The target is a phage integrase SAM-like domain-containing protein from Faecalibacterium.

Target sequence: MRNRDLRPAARPNPTIQQAFERFQKYNRLKNLSQGSLDFYAAKGRSFFRFLGDTEQPIHTITEETVEDYIFYMKDQKLHDTTINTNLRMVRAFCTGVWKKAIWKSIRSD

Starting nanobody, numbered sequentially along the chain: EVQLQASGGGLVQAGGSLRLSCAASGSTSDIFQMAWYRQSPGKERELVAKSVDSYPKYADSVKGRFTISNDAAKNTVDLQMNSLKPEDTAVYYCNAVGYDPSAPVYRNKSVWGQGTQVTVSS

Folding the sequences together gives this model.
């Protein structure tokens, strides 16, 4: 009623770009270090290069998208350590701003 | 500063083939991805195929029937569409993605072509 009457309205479909900007704003509000913010920016750049048009709605990122990102990175011969680090950013992004269900359904390997 | 010219659409009978072509001109040096999308009335625009650093990605509905090929020297991307079905009927859009020099490094600049109608009759 009081707090429950303030239930969030159904959100418009934010773009991938908008979701990432919100993610970084939230991280700054949580007092993450500048090093952590820079890490997410650098790894976000890598993911966005793969995604392409980041003005598309965030819901276009699916379990298949992340699986394809893994295959893409392996095709590019990236070292396993780099792949894992990139996926850590993707996991944090999906969990921190969007629903973590996408990440729980993804098989690493 | 980047312009895309798409061609090759039209009317074709089910089971037939079409080849879409898209050429990028202008300030093309920052382009690192080219793609084809499509949109049917009342639906969201969807990815059909893209090429990122020579890695191709296809929508499930077109795998085995469509082939994306790009020529980086000519800044062109083609979509060979075989075994066409009525459900492939849509406006097809060429897309190019590059870095935006005026924005944070995680922001891409996306450019879209004018669209070309593909109609597959049964």
């Amino acid at each position: 009623m009081r707090n429950r009457d303030l239930r969030p309205a159904a959100r418009p479909n934010p773009t991938i770009q908008q979701a990432f900007e919100r993610f970084q704003k939230y991280n700054r509000l949580k007092n993450l270090s500048q090093g952590s913010l820079d890490f997410y920016a650098a790894k976000g750049r890598s993911f966005f290069r793969f995604l392409g048009d980041t003005e598309q709605p965030i819901h276009t990122i699916t379990e298949e998208t992340v699986e394809d990102y893994i295959f893409y990175m392996k095709d590019q011969k990236l070292h396993d350590t780099t792949i894992n680090t990139n996926l850590r950013m993707v996991r944090a992004f999906c969990t921190g701003v969007w629903k973590k269900a996408i990440w729980k359904s993804i098989r690493s390997d | 500063e980047v312009q895309l010219q798409a061609s090759g659409g039209g009317l074709v009978q089910a089971g037939g083939s079409l080849r879409l072509s898209c050429a990028a001109s202008g300030s093309t040096s920052d382009i690192f991805q080219m793609a084809w999308y499509r949109q049917s009335p009342g639906k969201e625009r969807e990815l059909v195929a893209k090429s990122v650093d020579s890695y191709p990605k296809y929508a499930d509905s077109v795998k085995g029937r469509f082939t994306i090929s790009n020529d980086a020297a000519k800044n062109t991307v083609d979509l060979q569409m075989n075994s066409l079905k009525p459900e492939d009927t849509a406006v097809y859009y060429c897309n190019a993605v590059g870095y935006d020099p005026s924005a944070p490094v995680y922001r891409n600049k996306s450019v879209w072509g004018q669209g070309t109608q593909v109609t597959v009759s049964s």

All structures and all changes in binding described here are computed predictions, and none has been checked by measurement.

## Trial 1: F32→Y

The substitution F32→Y, in the binder's CDR1, gives a predicted loss against the starting design. Either ring lies against target R49, so the added hydroxyl brings no new contact. Elsewhere, binder Y99 loses its hydrogen bond to that arginine, and binder R107 loses its packing against target Q17. The hydroxyl may disturb its surroundings, but the cause is uncertain. The starting design remains the running best.

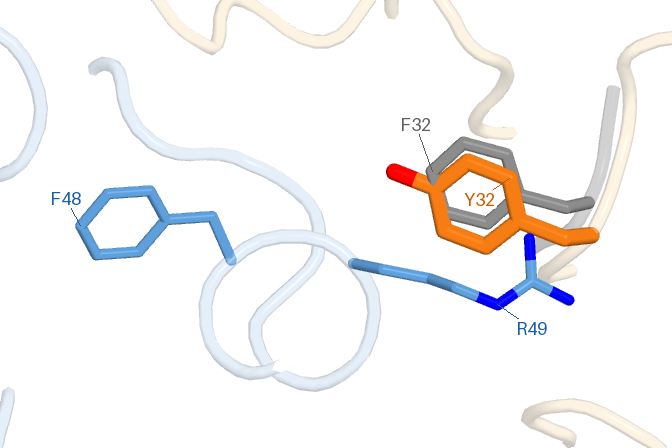
F32→Y beside target F48 and R49, with the old side chain in gray, the new one in orange and target residues in blue. The close-ups each come from a single predicted structure, whose polar contacts are dashed; a bond that most other predictions lack is treated as absent in the text.

## Trial 2: S110→G

S110→G, in CDR3, leaves predicted affinity about the same and is not kept. Serine and glycine both only graze target D53. Binder V97 gains contact with that aspartate, and binder N108 gains a backbone hydrogen bond to target T54. The bond from binder Y99 to target R49 disappears again, which suggests that it is dispensable or readily offset.

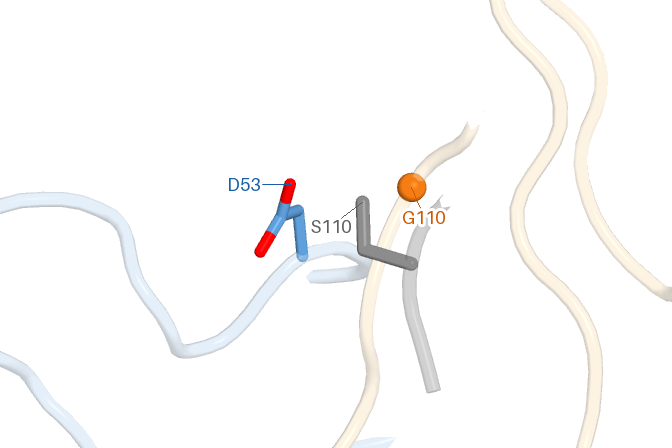
S110→G beside target D53.

## Trial 3: N108→H

With N108→H in CDR3, the design comes out level in the prediction. Asparagine hydrogen-bonds to the target backbone at F48 and G52. Histidine retains the bond to G52 and rests its ring against F48, apparently an even trade of polar contact for packing. The running best keeps asparagine.

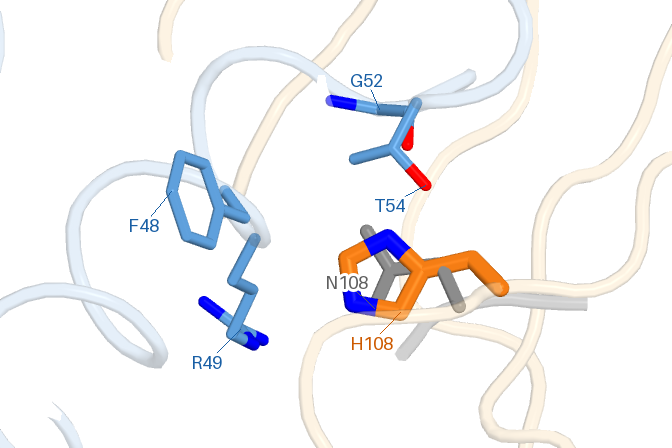
N108→H with target F48, R49, G52 and T54.

## Trial 4: D53→Y

The binder substitution D53→Y, in CDR2, produces a large predicted loss and is discarded. Aspartate forms a salt bridge with target R49, a hydrogen bond to target Y72 and a backbone hydrogen bond to target Q76. The variant cannot be placed reliably on the target, so its contacts are unknown. A bulky, neutral ring plausibly fails to replace a compact carboxylate among these polar partners.

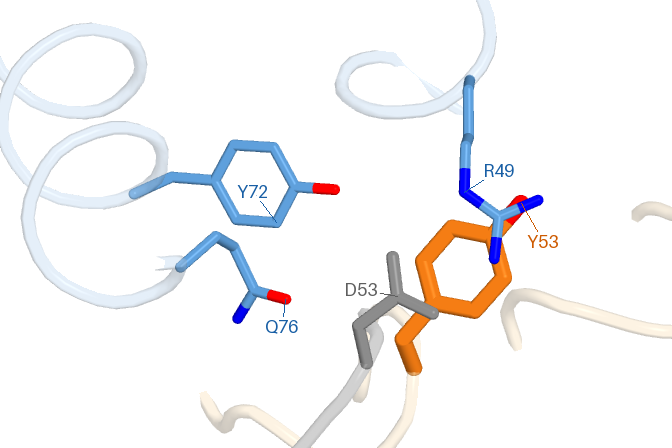
D53→Y, laid onto the earlier design's pose, with target R49, Y72 and Q76.

## Trial 5: V105→M

V105→M, in CDR3, makes no appreciable difference to the prediction. Valine sits against target R45. The longer methionine keeps that contact, reaches target A41 and makes a backbone hydrogen bond to target Q17. Extra contacts need not improve a design, perhaps because ordering a flexible side chain has a cost. Valine stays.

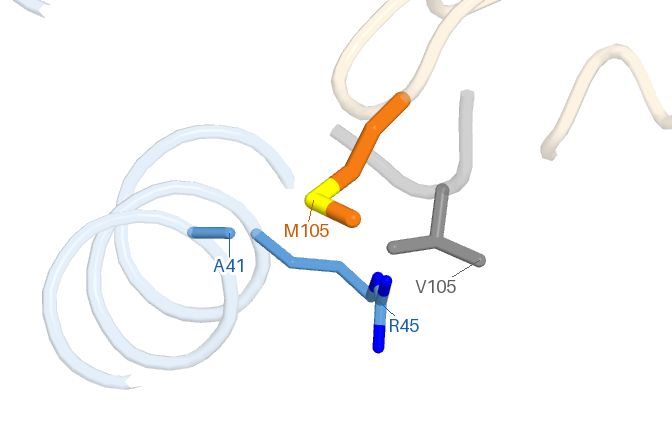
V105→M near target A41 and R45.

## Trial 6: D53→K

Predicted affinity decreases with D53→K in the binder's CDR2. The salt bridge to target R49 gives way to two positive charges close together, and the bonds to target Y72 and Q76 vanish. Binder Y106 also loses its packing against target Q17 and F20. Charge repulsion and the missing polar bonds are the likely reasons, and aspartate is retained.

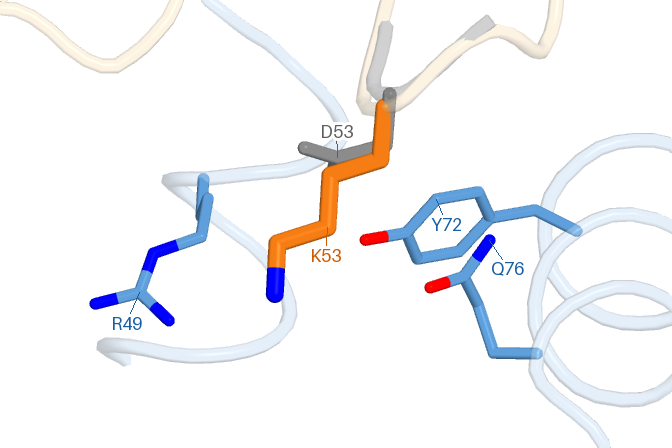
D53→K with target R49, Y72 and Q76.

## Trial 7: Y55→W

Predicted affinity increases with Y55→W in CDR2. Tyrosine lies against F71, Y72 and D75 on a target helix. Tryptophan preserves these contacts and extends to target F50 and D68. Its broader ring system probably covers this partly aromatic patch more completely, outweighing the packing that binder Y106 and R107 lose at target Q17. This design becomes the running best.

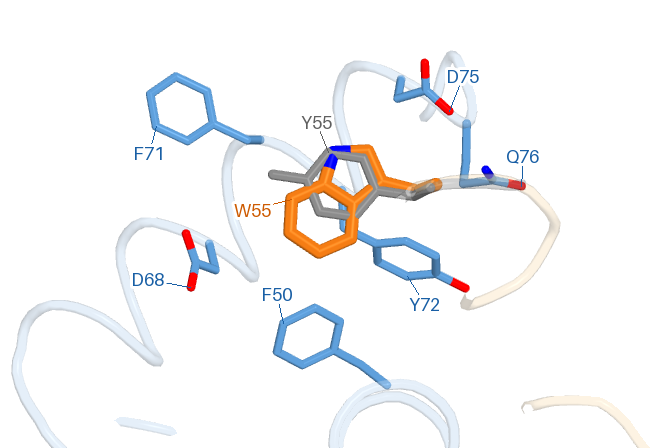
Y55→W with target F50, D68, F71, Y72, D75 and Q76.

## Trial 8: K50→F + S110→H

The pair K50→F + S110→H is inferior by the score, and neither substitution is kept. In the running best, binder K50 in CDR2 only brushes target F50 and L51, and phenylalanine manages just a light touch on the former. In CDR3, histidine settles against target D53, where serine has no stable contact. These contacts do not explain the loss, and the two effects cannot be separated.

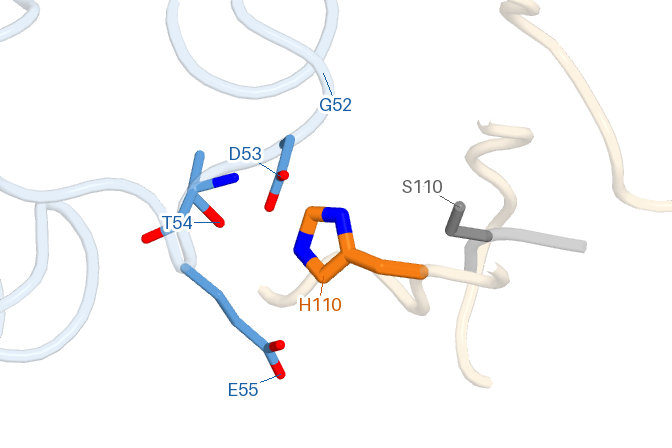
S110→H with target G52, D53, T54 and E55.

## Trial 9: R107→G + S110→N

R107→G + S110→N, both in CDR3, ties with the running best in the prediction. Binder position 107 hardly meets target Q17 as either arginine or glycine, so the long side chain seems to contribute little. Asparagine at binder position 110 touches target D53 and hydrogen-bonds to it, without a net benefit for the pair. Neither is carried forward.

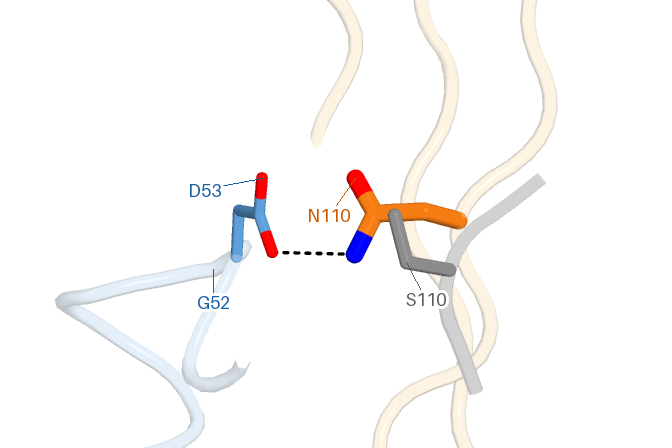
S110→N beside target G52 and D53.

## Trial 10: Y99→S + N108→D

Y99→S + N108→D, both in CDR3, comes out far behind in the prediction and is dropped. In the running best, binder Y99 leans on target R45, while binder N108 hydrogen-bonds to the target backbone at F48 and G52. No dependable binding geometry emerges for the variant. Serine removes an aromatic surface, and aspartate lacks the amide that can donate hydrogen bonds to backbone carbonyls. Either or both could be responsible.

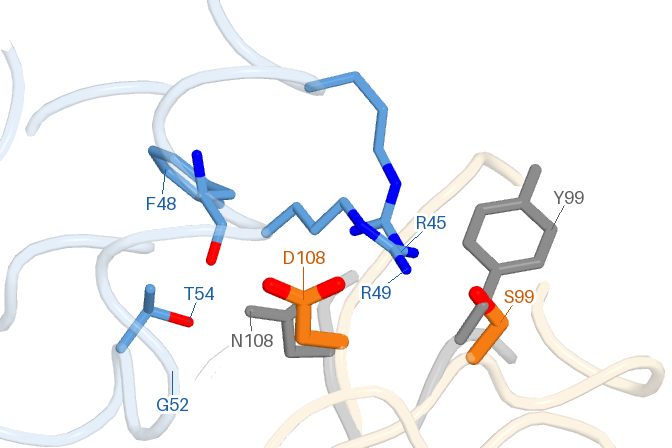
Y99→S + N108→D, laid onto the earlier design's pose, with target R45, F48, R49, G52 and T54.

## Trial 11: D53→E + V105→Q

With D53→E + V105→Q in the binder, the modelled interface deteriorates. Glutamate keeps the salt bridge to target R49 and the bonds to target Y72 and Q76, but lacks aspartate's packing against Y72. Binder W55 loses target F71, while binder V52 gains target F50. Binder position 105 is marginal before and after. Glutamate's extra length may shift CDR2, though a glutamine effect cannot be excluded. The pair is rejected.

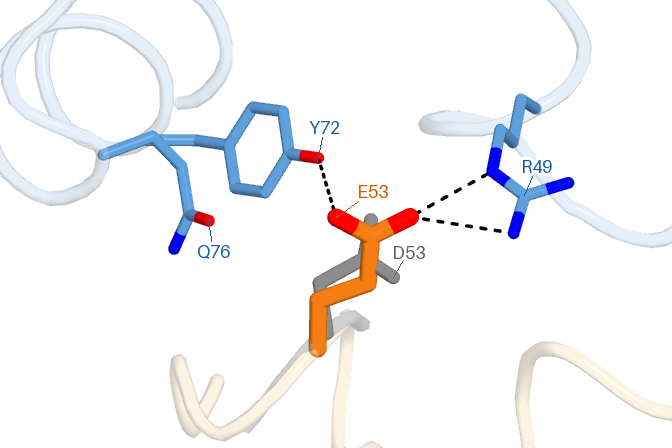
D53→E with target R49, Y72 and Q76.

## Trial 12: K109→R

K109→R, in CDR3, is neutral by the score and is not adopted. Both side chains are positive, and neither has a lasting contact with the target. Binder V52, V105 and R107 pick up contacts with target F50, R45 and Q17, respectively, but these bring no clear predicted gain.

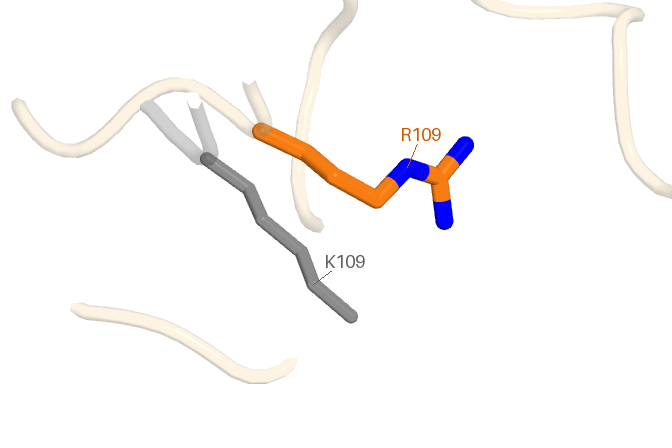
K109→R, with no target residue close enough to be drawn.

## Trial 13: Q33→L + K109→R

Q33→L + K109→R yields a predicted gain, and both enter the running best. In CDR1, glutamine's hydrogen bonds to the target backbone at R49 and F50 are replaced by leucine's packing against target G52. Binder S110 now touches and hydrogen-bonds to target D53, and binder V52 meets target F50.

Binder R109 still has no steady partner and is neutral alone, so leucine is the likelier source of the gain. Glycine leaves the target backbone accessible, and a nonpolar side chain may fit snugly over it.

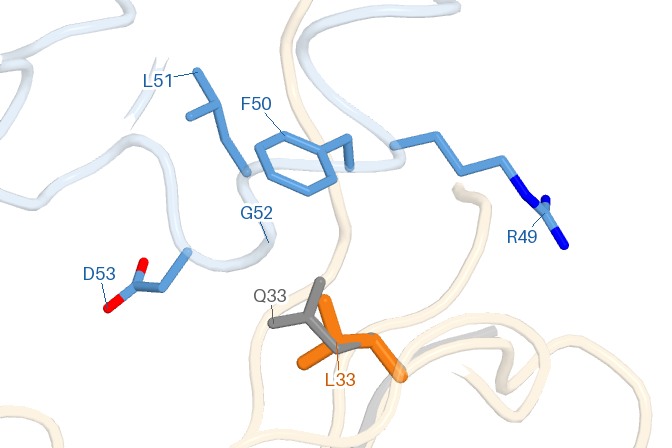
Q33→L with target R49, F50, L51, G52 and D53.

## Trial 14: W55→Y + V97→A

The design with W55→Y + V97→A falls behind in the prediction, so the running best stands. Tyrosine in CDR2 keeps most of tryptophan's contacts but loses target D68. Alanine in CDR3 still meets target G52, as valine does, and binder K50 gains packing against target F50. The result agrees with the earlier preference for tryptophan, although shrinking valine may also contribute.

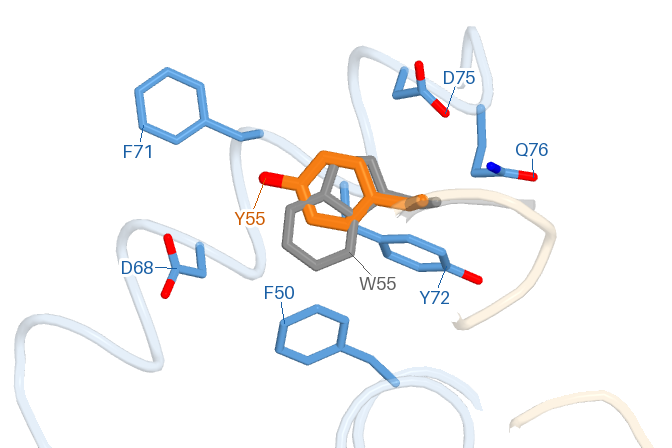
W55→Y with target F50, D68, F71, Y72, D75 and Q76.

## Trial 15: Y58→E

Y58→E, in CDR2, is superior by the score and joins the running best. Neither residue makes a persistent contact with the target. Elsewhere, binder framework residue Y37 comes to rest against target Q56, and binder K50 against target F50. Direct contacts do not explain the gain, which may reflect a small change in how the nanobody sits or in its overall charge.

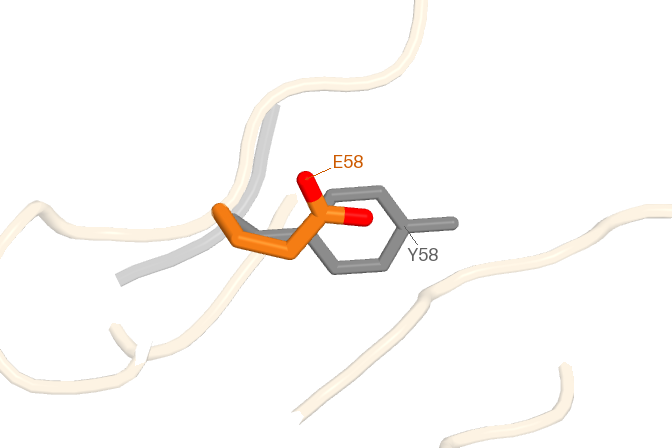
Y58→E, with no target residue near enough to be shown.

## Trial 16: L33→Q + W55→F

A predicted loss follows from L33→Q + W55→F, and both are set aside. Glutamine recovers its bonds to the target backbone at R49 and F50 but gives up packing against target G52. Phenylalanine, like tyrosine, misses target D68. New contacts from binder Y106 to target Q17 and E21 do not compensate. Reduced packing at either substituted position would fit the earlier trials.

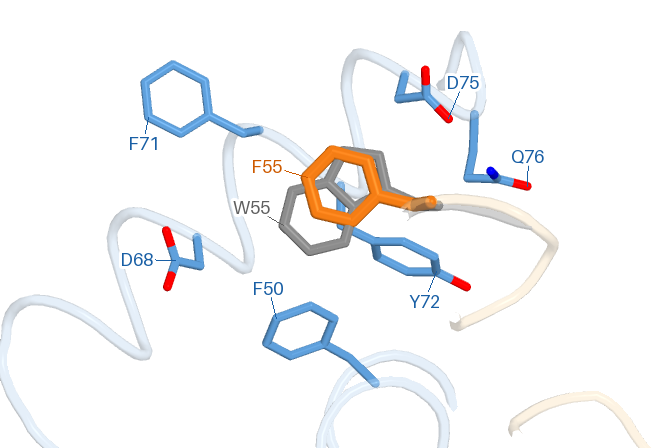
W55→F with target F50, D68, F71, Y72, D75 and Q76.

## Trial 17: V105→E + R107→H

Predicted affinity holds steady with V105→E + R107→H in CDR3. Glutamate trades valine's packing against target R45 for glancing contact with target A41 and R45, forming no salt bridge. Histidine touches and hydrogen-bonds to target Q17, which arginine only skims. Binder Y106 also gains contacts with target Q17, E21 and T54. The changes may cancel or simply matter little, and neither substitution is kept.

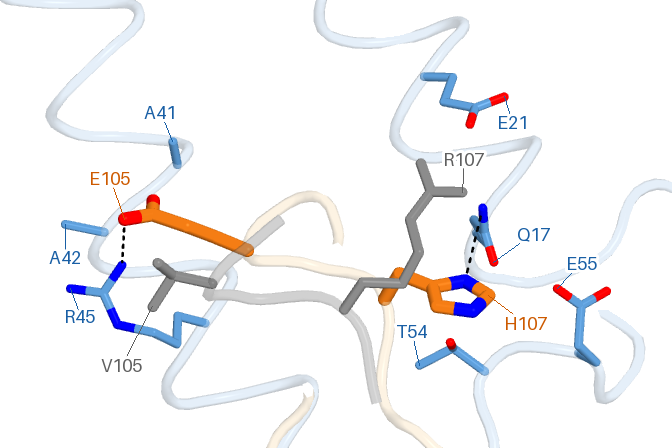
V105→E + R107→H with target residues including Q17, E21, A41, R45 and T54.

## The final design

The overall best carries Q33→L + Y55→W + Y58→E + K109→R. It comes out far ahead of the starting design in the prediction, and its interface is modelled with confidence.

Final sequence: EVQLQASGGGLVQAGGSLRLSCAASGSTSDIFLMAWYRQSPGKERELVAKSVDSWPKEADSVKGRFTISNDAAKNTVDLQMNSLKPEDTAVYYCNAVGYDPSAPVYRNRSVWGQGTQVTVSS

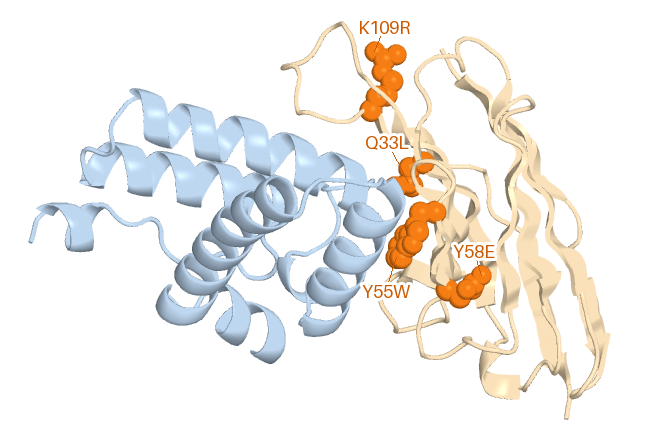
The whole final complex, with the target in pale blue, the binder in pale orange and the side chains that differ from the start as orange spheres.

## What this target wants from a binder

The predictions favor a CDR2 that combines a short acid with a broad aromatic ring. Binder D53 pairs with target R49 and Y72, while binder W55 covers target F50, D68, F71, Y72 and D75. Around the target's G52 loop, they favor nonpolar packing from binder L33 and, apparently, a hydrogen-bond donor at binder position 108, where asparagine and histidine both serve. Glutamate is preferred to tyrosine at binder position 58, seemingly for indirect reasons.

The predictions disfavor a positive or bulky aromatic residue at binder position 53 and a smaller ring at 55. The combinations K50→F + S110→H, D53→E + V105→Q and especially Y99→S + N108→D also fare poorly, though their members are not tested alone. Binder positions 105, 107, 109 and 110 tolerate several substitutions, but added contacts in this part of CDR3 bring no predicted gain by themselves.